# Side-chain choice in a minibinder against a Haloarcula sulfatase-domain protein

An exposed hydrophobic surface poses a problem of fit: nonpolar side chains gain from leaving water, but offer few directional interactions to hold a partner in one orientation. The site on the sulfatase N-terminal domain-containing protein from Haloarcula is largely of this kind, with helices rich in leucine and aromatic residues bordered by loops.

Target sequence: MSFSDWFFDTVDRLQSDPSPKNLEIALRKLWAGLLGRFAPKQQEGQVVWDEDWDILVILDGCRADAMEEIIQGTSYQSLFADSKLETRWSVGGTSSEWIKKTFNERHSAEIQETAYITGNPYTDQIQYDEFSEFTHFGIASTEYDIRTVSPRKLTDHAINTWRKRDEKGVDRMIVHYMQPHAPFRSRPEWFREFKGTKKFGSKVWWRLCDGTVSHDDFWTAYIDNLEWILEEVSILSTSIDGSIALTADHGNAKGECGVYGHPKGVPVSAVREVPWITLDGIDTEEYTPEYNVSDSGGDDQKPARESQLEALGYK

Starting binder, a two-helix design of 64 residues: MSEEERKEIERIYEERIEENIPVMDMLDEILKKIGSEPAIKLFRRHKQDGLNFLKEWRDKKLSQ

Co-folded model of the target and the binder:
């Protein structure tokens, strides 16, 4: 798109609905595009296939500074005792971009040896899908009064898959959790209908932006959601043999450079800089998975993808 | 870092500012004609965010 075309499209959007709220939304969308024009040439993103790992854990939307805060705390010091927090620049600013750039024919040899276990709804962005194992888990009701992708189902399936990896022809495994991405388990009222009001869904970032949700309340809920998935990582670390790498597909902005969430194409470190940390997994054989692959479809009778997008706040 | 590398970082920084200021000025004028003070205030905050972004980029590159 030429600059003139982009400029006139922008002017049209600003003039088409000049109400204060619609102008604010339009200006924030405009800003994401303008920020892309400000940015000098960005560094190339990390190619996870070039890193050394047996099991790669993707924490959807995990900011590097959130992981740093948890590691500096006391609750997870033993889990990370021998680990160093690093960062990487992600190949994508969204899950769909990360999936498209990671799972394509350029990496076909690596993909063919890899089990991909995912709760992320953008599986249609996979450009090369000949995995040694592929499993997608949809939304389900959880014990926290929210509907999201159950992290324990992914954990249990990953453990079963890895323990049987020789017979399945699996050399590496990627586990793509939806957490810490919304819904947040500590604030179910943000993500369910209450007395006819619409749930926040993807709008939790707009609620942060418009001040309906304070930065402190948001951050507390986001950190708790990261802690939720670190419970799963703790199980993995004692239930699978191999090198485990934790990272994210992207982060999220909470106002940095005027950006909230992870709009496409923004070069903001809060969106693009992801944690990278390694653990040594040692299977003690003490944990017995309770779920199996038959749970991957869930009980939801709506179209799985549309229902997932709505529940996870994409619509 | 060589003096040539430092000068190139400074040139890119100035180029990005100079390329974007006319766009920002045009959008500011459009928002003045619409007449929404909240929109004008938000847009001017965004302009400052862009300048700060470039300054942070420059400072990070010069520290490498």
């Amino acid at each position: 798109m030429s600059f003139s075309d982009w400029f006139f499209d922008t002017v049209d959007r600003l003039q088409s609905d000049p109400s204060p709220k619609n102008l604010e939304i339009a200006l924030r969308k405009l800003w994401a595009g303008l920020l892309g024009r400000f940015a000098p040439k960005q560094q190339e993103g990390q190619v996870v296939w070039d890193e050394d790992w047996d099991i790669l854990v993707i924490l959807d939307g995990c900011r590097a500074d959130a992981m740093e805060e948890i590691i500096q705390g006391t609750s997870y010091q033993s889990l990370f005792a021998d680990s160093k927090l690093e960062t990487r620049w992600s190949v994508g600013g969204t899950s769909s971009e990360w999936i498209k750039k990671t799972f394509n024919e350029r990496h076909s040899a690596e993909i063919q040896e890899t089990a991909y276990i995912t709760g992320n709804p953008y599986t249609d962005q996979i450009q090369y899908d000949e995995f040694s194992e592929f499993t997608h888990f949809g939304i389900a009701s959880t014990e926290y009064d929210i509907r999201t992708v159950s992290p324990r189902k992914l954990t249990d399936h990953a453990i079963n898959t890895w323990r049987k990896r020789d017979e399945k022809g699996v050399d590496r495994m990627i586990v793509h959790y939806m957490q810490p991405h919304a819904p947040f388990r500590s604030r179910p009222e943000w993500f369910r209908e209450f007395k006819g009001t619409k749930k926040f869904g993807s709008k939790v970032w707009w609620r942060l932006c418009d001040g309906t949700v304070s930065h402190d309340d948001f951050w507390t809920a986001y950190i708790d959601n990261l802690e939720w998935i670190l419970e799963e990582v703790s199980i993995l670390s004692t239930s699978i043999d191999g090198s485990i790498a934790l990272t994210a597909d992207h982060g999220n902005a909470k106002g940095e450079c005027g950006v909230y969430g992870h709009p496409k194409g923004v070069p903001v470190s809060a969106v693009r800089e992801v944690p990278w940390i390694t653990l040594d997994g040692i299977d003690t054989e003490e944990y017995t998975p309770e779920y199996n692959v038959s749970d991957s479809g869930g009980d939801d009778q709506k179209p799985a993808r549309e229902s997932q997008l709505e529940a996870l706040g994409y619509k | 870092m060589s003096e040539e590398e430092r000068k190139e970082i400074e040139r890119i920084y100035e180029e990005r500012i100079e390329e974007n200021i006319p766009v920002m000025d045009m959008l500011d004028e459009i928002l003045k004609k619409i007449g929404s003070e909240p929109a004008i205030k938000l847009f001017r905050r965004h302009k400052q965010d862009g300048l700060n972004f470039l300054k942070e980029w420059r400072d990070k590159k010069l520290s490498q």

All structures here are generated by a model, and all effects on binding are predicted from them rather than measured. Each variant changes the binder and is compared with the reference, the best design up to that point.

## Glu56 to Lys

Changing Glu56 to Lys lowers predicted affinity relative to the starting design. Glu56, on helix 2, has no persistent contact with the target, and the variant cannot be placed reliably. Charge reversal might disturb longer-range electrostatics, but the contacts do not explain the loss.

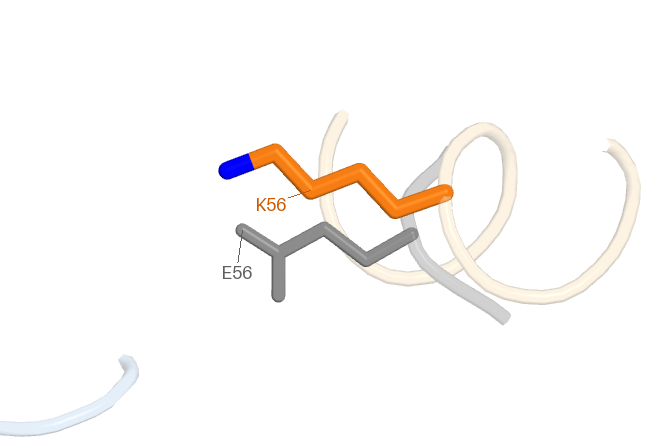
Glu56 to Lys, with the old side chain gray and the new one orange; target residues, blue in other close-ups, are too distant to appear. Throughout, dashed lines are the polar contacts of just the one model drawn; the discussion ignores those that don't recur across predictions.

## His46 to Asn and Phe53 to Val

The variant combining His46 to Asn with Phe53 to Val scores below the reference. On helix 2, His46 lies against target Trp31 and Gly258, while Phe53 reaches target Leu35, Phe38, Ala39, Cys257 and Pro267. Both replacements are smaller and may cover less surface, although their placement is uncertain and their effects cannot be separated.

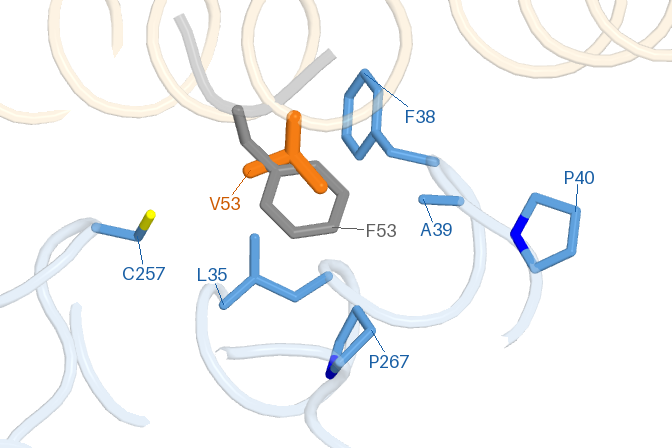
Phe53 to Val, with target Leu35, Phe38, Ala39, Pro40, Cys257 and Pro267.

## Ile30 to Met

Ile30 to Met is computed to be unfavorable. The isoleucine, on helix 1, rests on target Val11. Methionine is also nonpolar, but longer and more flexible, so a compact branched shape may matter here; no dependable model of the complex is available to check this.

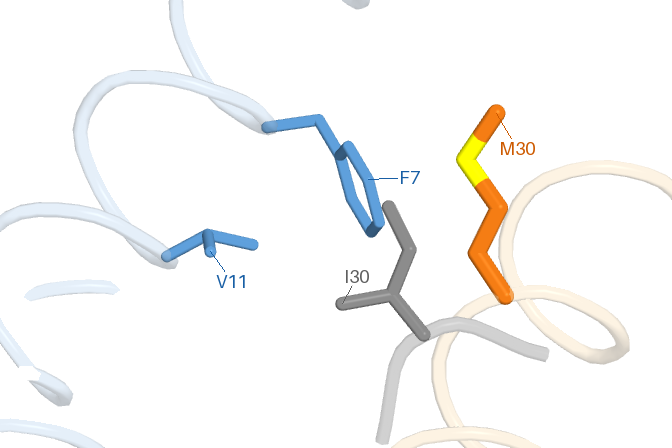
Ile30 to Met beside target Phe7 and Val11.

## Leu27 to Trp and Leu51 to Trp

With Leu27 and Leu51 both changed to Trp, the design ranks far worse. Binder Leu27 meets target Phe7 and Leu30, whereas Leu51 only grazes target Phe38. The bound arrangement becomes uncertain, plausibly because one or both bulky indoles crowd the helices.

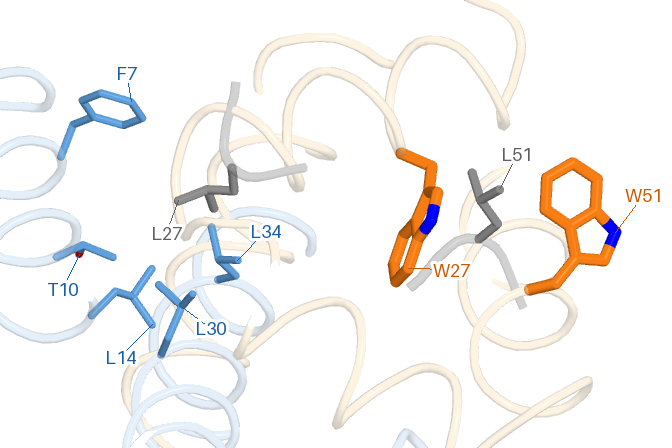
Leu27 to Trp and Leu51 to Trp, overlaid on the reference pose, with target Phe7, Thr10, Leu14, Leu30 and Leu34.

## Val23 to Pro and Ile30 to Val

Val23 to Pro together with Ile30 to Val gives much lower predicted affinity. The original helix 1 residues touch target Phe3 and Val11, respectively, and the new contacts cannot be assigned. Proline lacks the amide hydrogen needed within a helix and valine shortens the side chain, so either change could contribute.

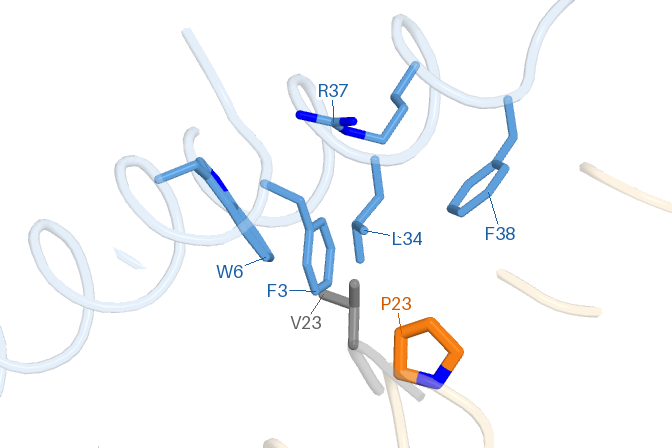
Val23 to Pro among target Phe3, Trp6, Leu34, Arg37 and Phe38.

## Leu42 to Asp

The Leu42 to Asp variant underperforms severely in silico. Leu42, on helix 2, sits against target Glu24, Leu27 and Arg28. No trustworthy geometry emerges for aspartate, but a short carboxylate would probably give up nonpolar packing and be costly to remove from water.

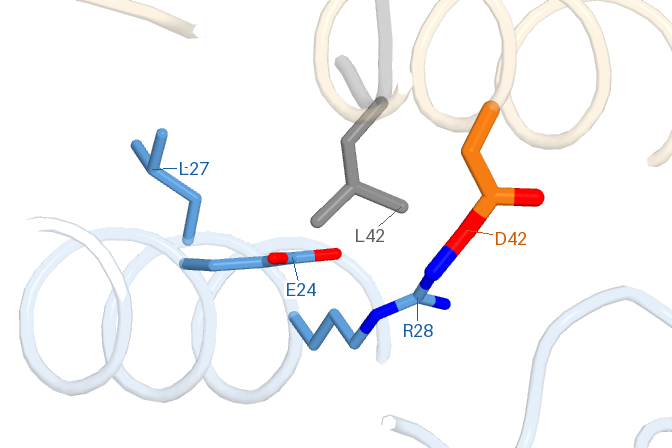
Leu42 to Asp, with target Glu24, Leu27 and Arg28.

## Val23 to Ile and Phe53 to Val

Pairing Val23 to Ile with Phe53 to Val ranks worse than the reference. The first change enlarges the residue facing target Phe3, and the second removes the ring spanning target Phe38, Ala39 and Cys257. The variant's placement is unresolved. Valine at 53 recurs in an unfavorable pair, which suggests, without proving, that the ring matters.

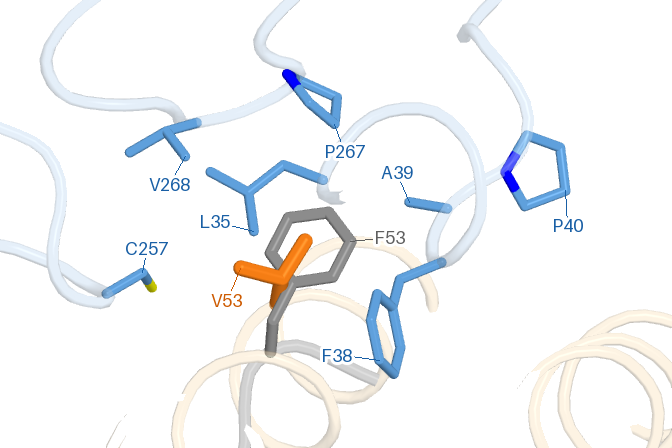
Phe53 to Val, with target residues including Phe38, Ala39, Cys257, Pro267 and Val268.

## Leu42 to Arg

Leu42 to Arg scores far below the reference, which is still the starting design. Leucine's packing on target Glu24, Leu27 and Arg28 gives way to an ill-defined complex. Since both charges fare badly, the position probably depends on nonpolar contact with the target's leucine and the aliphatic stems of its charged neighbors.

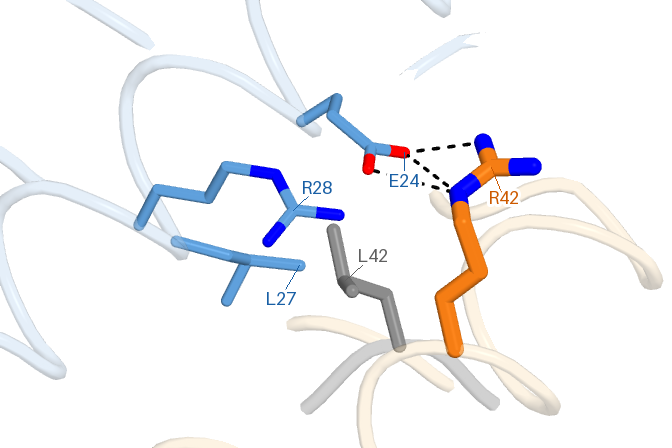
Leu42 to Arg, with target Glu24, Leu27 and Arg28.

## Pro22 to Ala and His46 to Phe

Pro22 to Ala combined with His46 to Phe gives much higher predicted affinity, and this variant becomes the reference. Where histidine touches target Trp31 and Gly258, phenylalanine lies against target Leu27, Arg28 and Trp31, a surface that plausibly suits a nonpolar ring. Position 22 makes no lasting contact in either form, although alanine may regularize helix 1. Neither change can be credited alone.

Elsewhere, binder Trp57 gains a hydrogen bond to the backbone of target Lys41. Binder Asn20 and Met24 lose contact with target Phe38, as does binder Met26 with target Phe7.

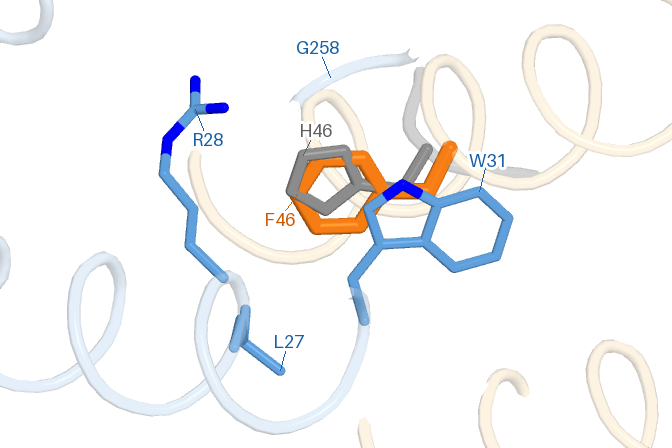
His46 to Phe, with target Leu27, Arg28, Trp31 and Gly258.

## Ala39 to Lys

Changing Ala39 to Lys is computed to be strongly unfavorable. The alanine, early in helix 2, abuts target Leu23. The variant has no well-defined binding mode, and a likely reading is that a long, charged side chain fits poorly where a methyl group meets leucine.

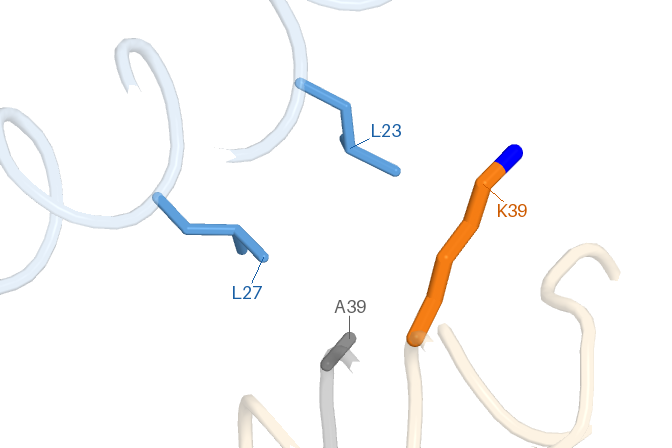
Ala39 to Lys near target Leu23 and Leu27.

## Met26 to Ile

Met26 to Ile leaves predicted affinity essentially unchanged and is not retained. Neither side chain engages the target consistently in this background, which may be why exchanging these nonpolar residues matters little.

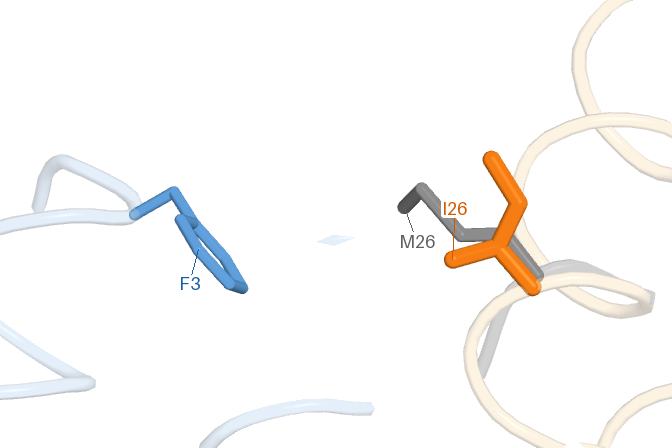
Met26 to Ile, with target Phe3.

## Phe53 to Thr and Trp57 to Ser

The variant carrying Phe53 to Thr and Trp57 to Ser ranks far worse. In the reference, Phe53 contacts target Ala39, Gln42, Cys257 and Pro267, while Trp57 covers target Pro40 and hydrogen-bonds to the backbone of target Lys41. The new contacts are indeterminate, but small hydroxyl side chains presumably cannot span these loops as the rings do.

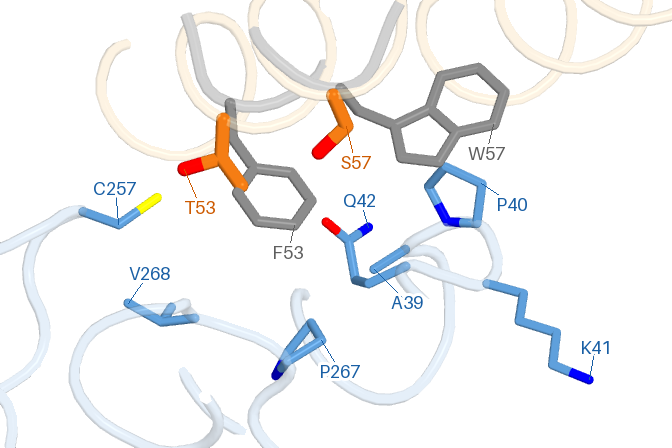
Phe53 to Thr and Trp57 to Ser, overlaid on the reference pose, with target residues including Ala39, Pro40, Lys41, Gln42 and Cys257.

## Met26 to Ile and Lys55 to Glu

Met26 to Ile with Lys55 to Glu scores about level with the reference, and neither change is kept. Both positions lack stable target contacts before and after. Because the isoleucine is neutral alone, charge reversal at 55 appears to be tolerated too.

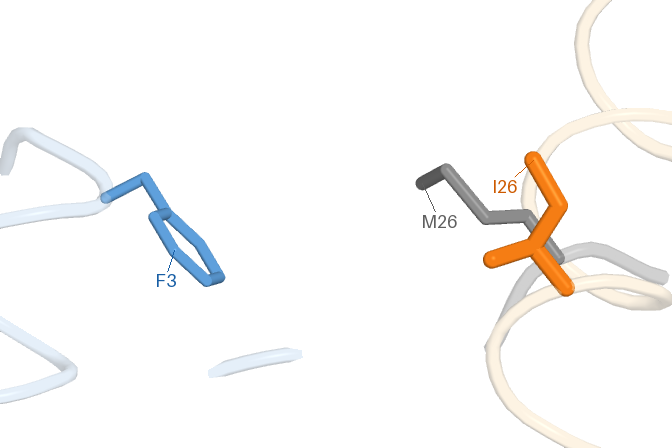
Met26 to Ile in the paired variant, with target Phe3.

## Phe46 to Gln

Predicted affinity is much lower when Phe46 changes to Gln. The ring that covers target Leu27, Arg28 and Trp31 is replaced by a flexible polar amide, and the complex can no longer be modelled with confidence. This single change supports a need for nonpolar bulk at 46, though it leaves the contribution of binder Ala22 open.

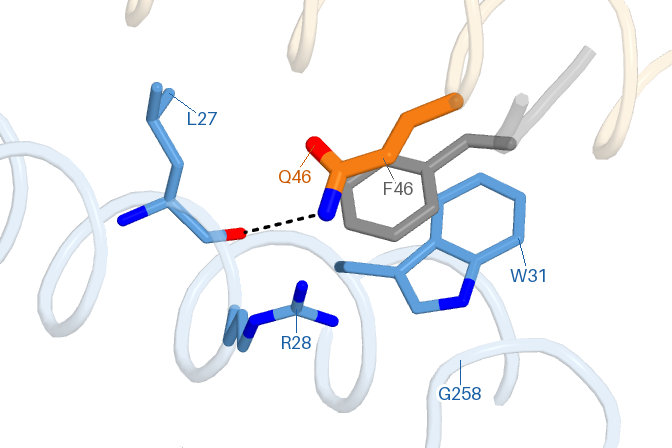
Phe46 to Gln, with target Leu27, Arg28, Trp31 and Gly258.

## Pro38 to Ser

Pro38 to Ser underperforms by a wide margin in silico. The proline has no regular target partner, and serine merely brushes target Pro20. Binder Tyr13, Met24 and Trp57 gain contacts with target Pro40, Leu34 and Trp89, respectively, but binder Leu54 leaves target Pro40 and binder Trp57 loses its bond to target Lys41. These distant shifts suggest that proline helps set the orientation of helix 2.

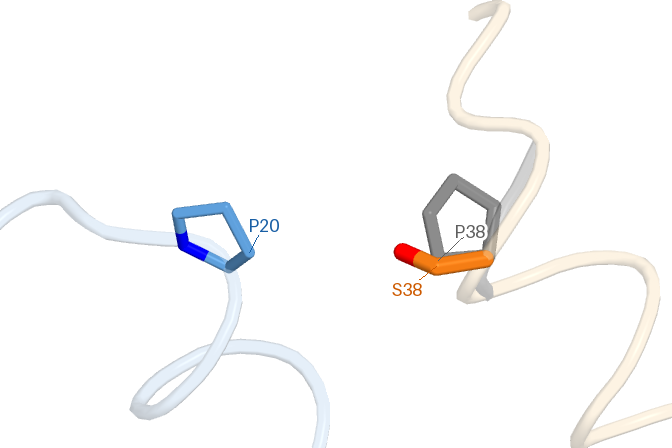
Pro38 to Ser beside target Pro20.

## Leu27 to Phe and Phe53 to His

Leu27 to Phe plus Phe53 to His scores far below the reference. Binder position 27 switches from target Phe3 to target Leu30. His53 keeps contact with target Ala39 and Cys257 but loses target Gln42 and Pro267. A smaller, more polar ring may suit the loops poorly, although added bulk at 27 could also be responsible.

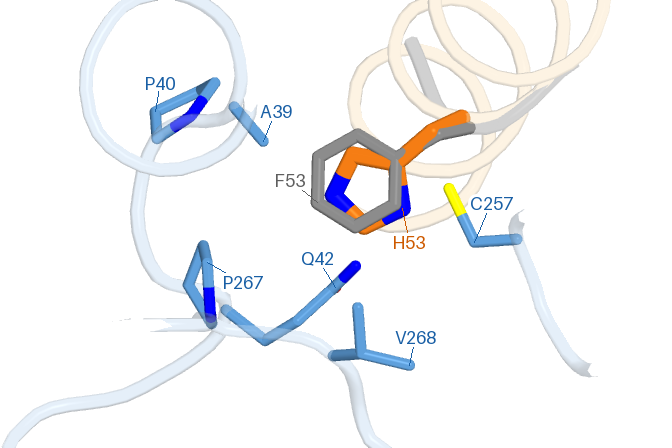
Phe53 to His, with target Ala39, Pro40, Gln42, Cys257, Pro267 and Val268.

## Phe43 to Ser

Phe43 to Ser greatly outperforms the reference in silico and is retained. Phe43, on helix 2, contacts target Leu27 in the starting design but has no consistent partner in the reference, and serine only skims that leucine. The gains appear on helix 1, where Val23 and Met26 now meet target Phe7 and Ile30 meets target Val11. Removing the ring may therefore let that helix settle closer to the target.

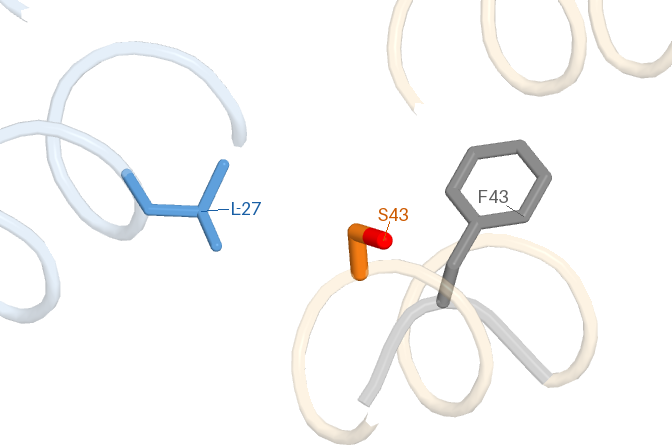
Phe43 to Ser, with target Leu27.

## The resulting design

The best design carries Pro22 to Ala, Phe43 to Ser and His46 to Phe. It ranks far better than the start, and its interface is predicted with confidence.

Final sequence: MSEEERKEIERIYEERIEENIAVMDMLDEILKKIGSEPAIKLSRRFKQDGLNFLKEWRDKKLSQ

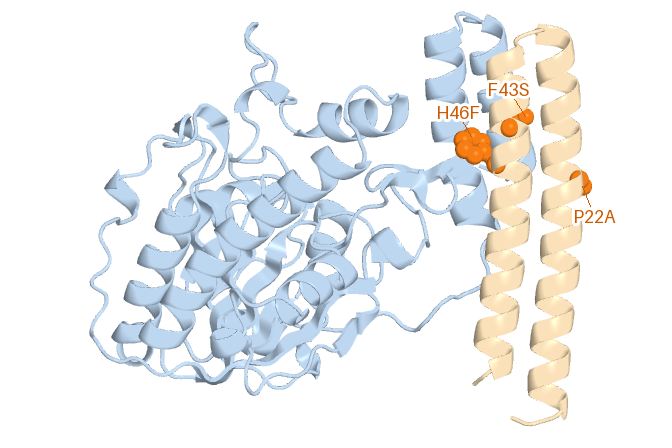
The final complex, with the target pale blue, the binder pale orange, and the side chains of binder Ala22, Ser43 and Phe46 as orange spheres.

The predictions favor a broad nonpolar face across both helices. On helix 1, binder Val23, Met24, Met26, Leu27, Ile30, Leu31 and Ile34 cover a helical surface that includes target Phe7, Val11, Leu14, Leu27 and Trp31. On helix 2, the preference is for a small Ala39 against target Leu23, an uncharged, aliphatic Leu42 against target Leu27, and an aromatic Phe46 against target Trp31. Binder Phe53 and Trp57 supply large rings for the loops around target Pro40 and Cys257, while binder Arg16, Asp49, Trp57 and Lys61 hydrogen-bond to the target backbone.

Away from the main contacts, the predictions favor proline at binder position 38 and serine over phenylalanine at 43. They disfavor lysine at 39 or 56, either charge at 42, methionine at 30 and a polar amide at 46. Aromatic bulk at 27, proline at 23 and smaller residues at 53 and 57 also appear best avoided, although that evidence comes only from paired changes.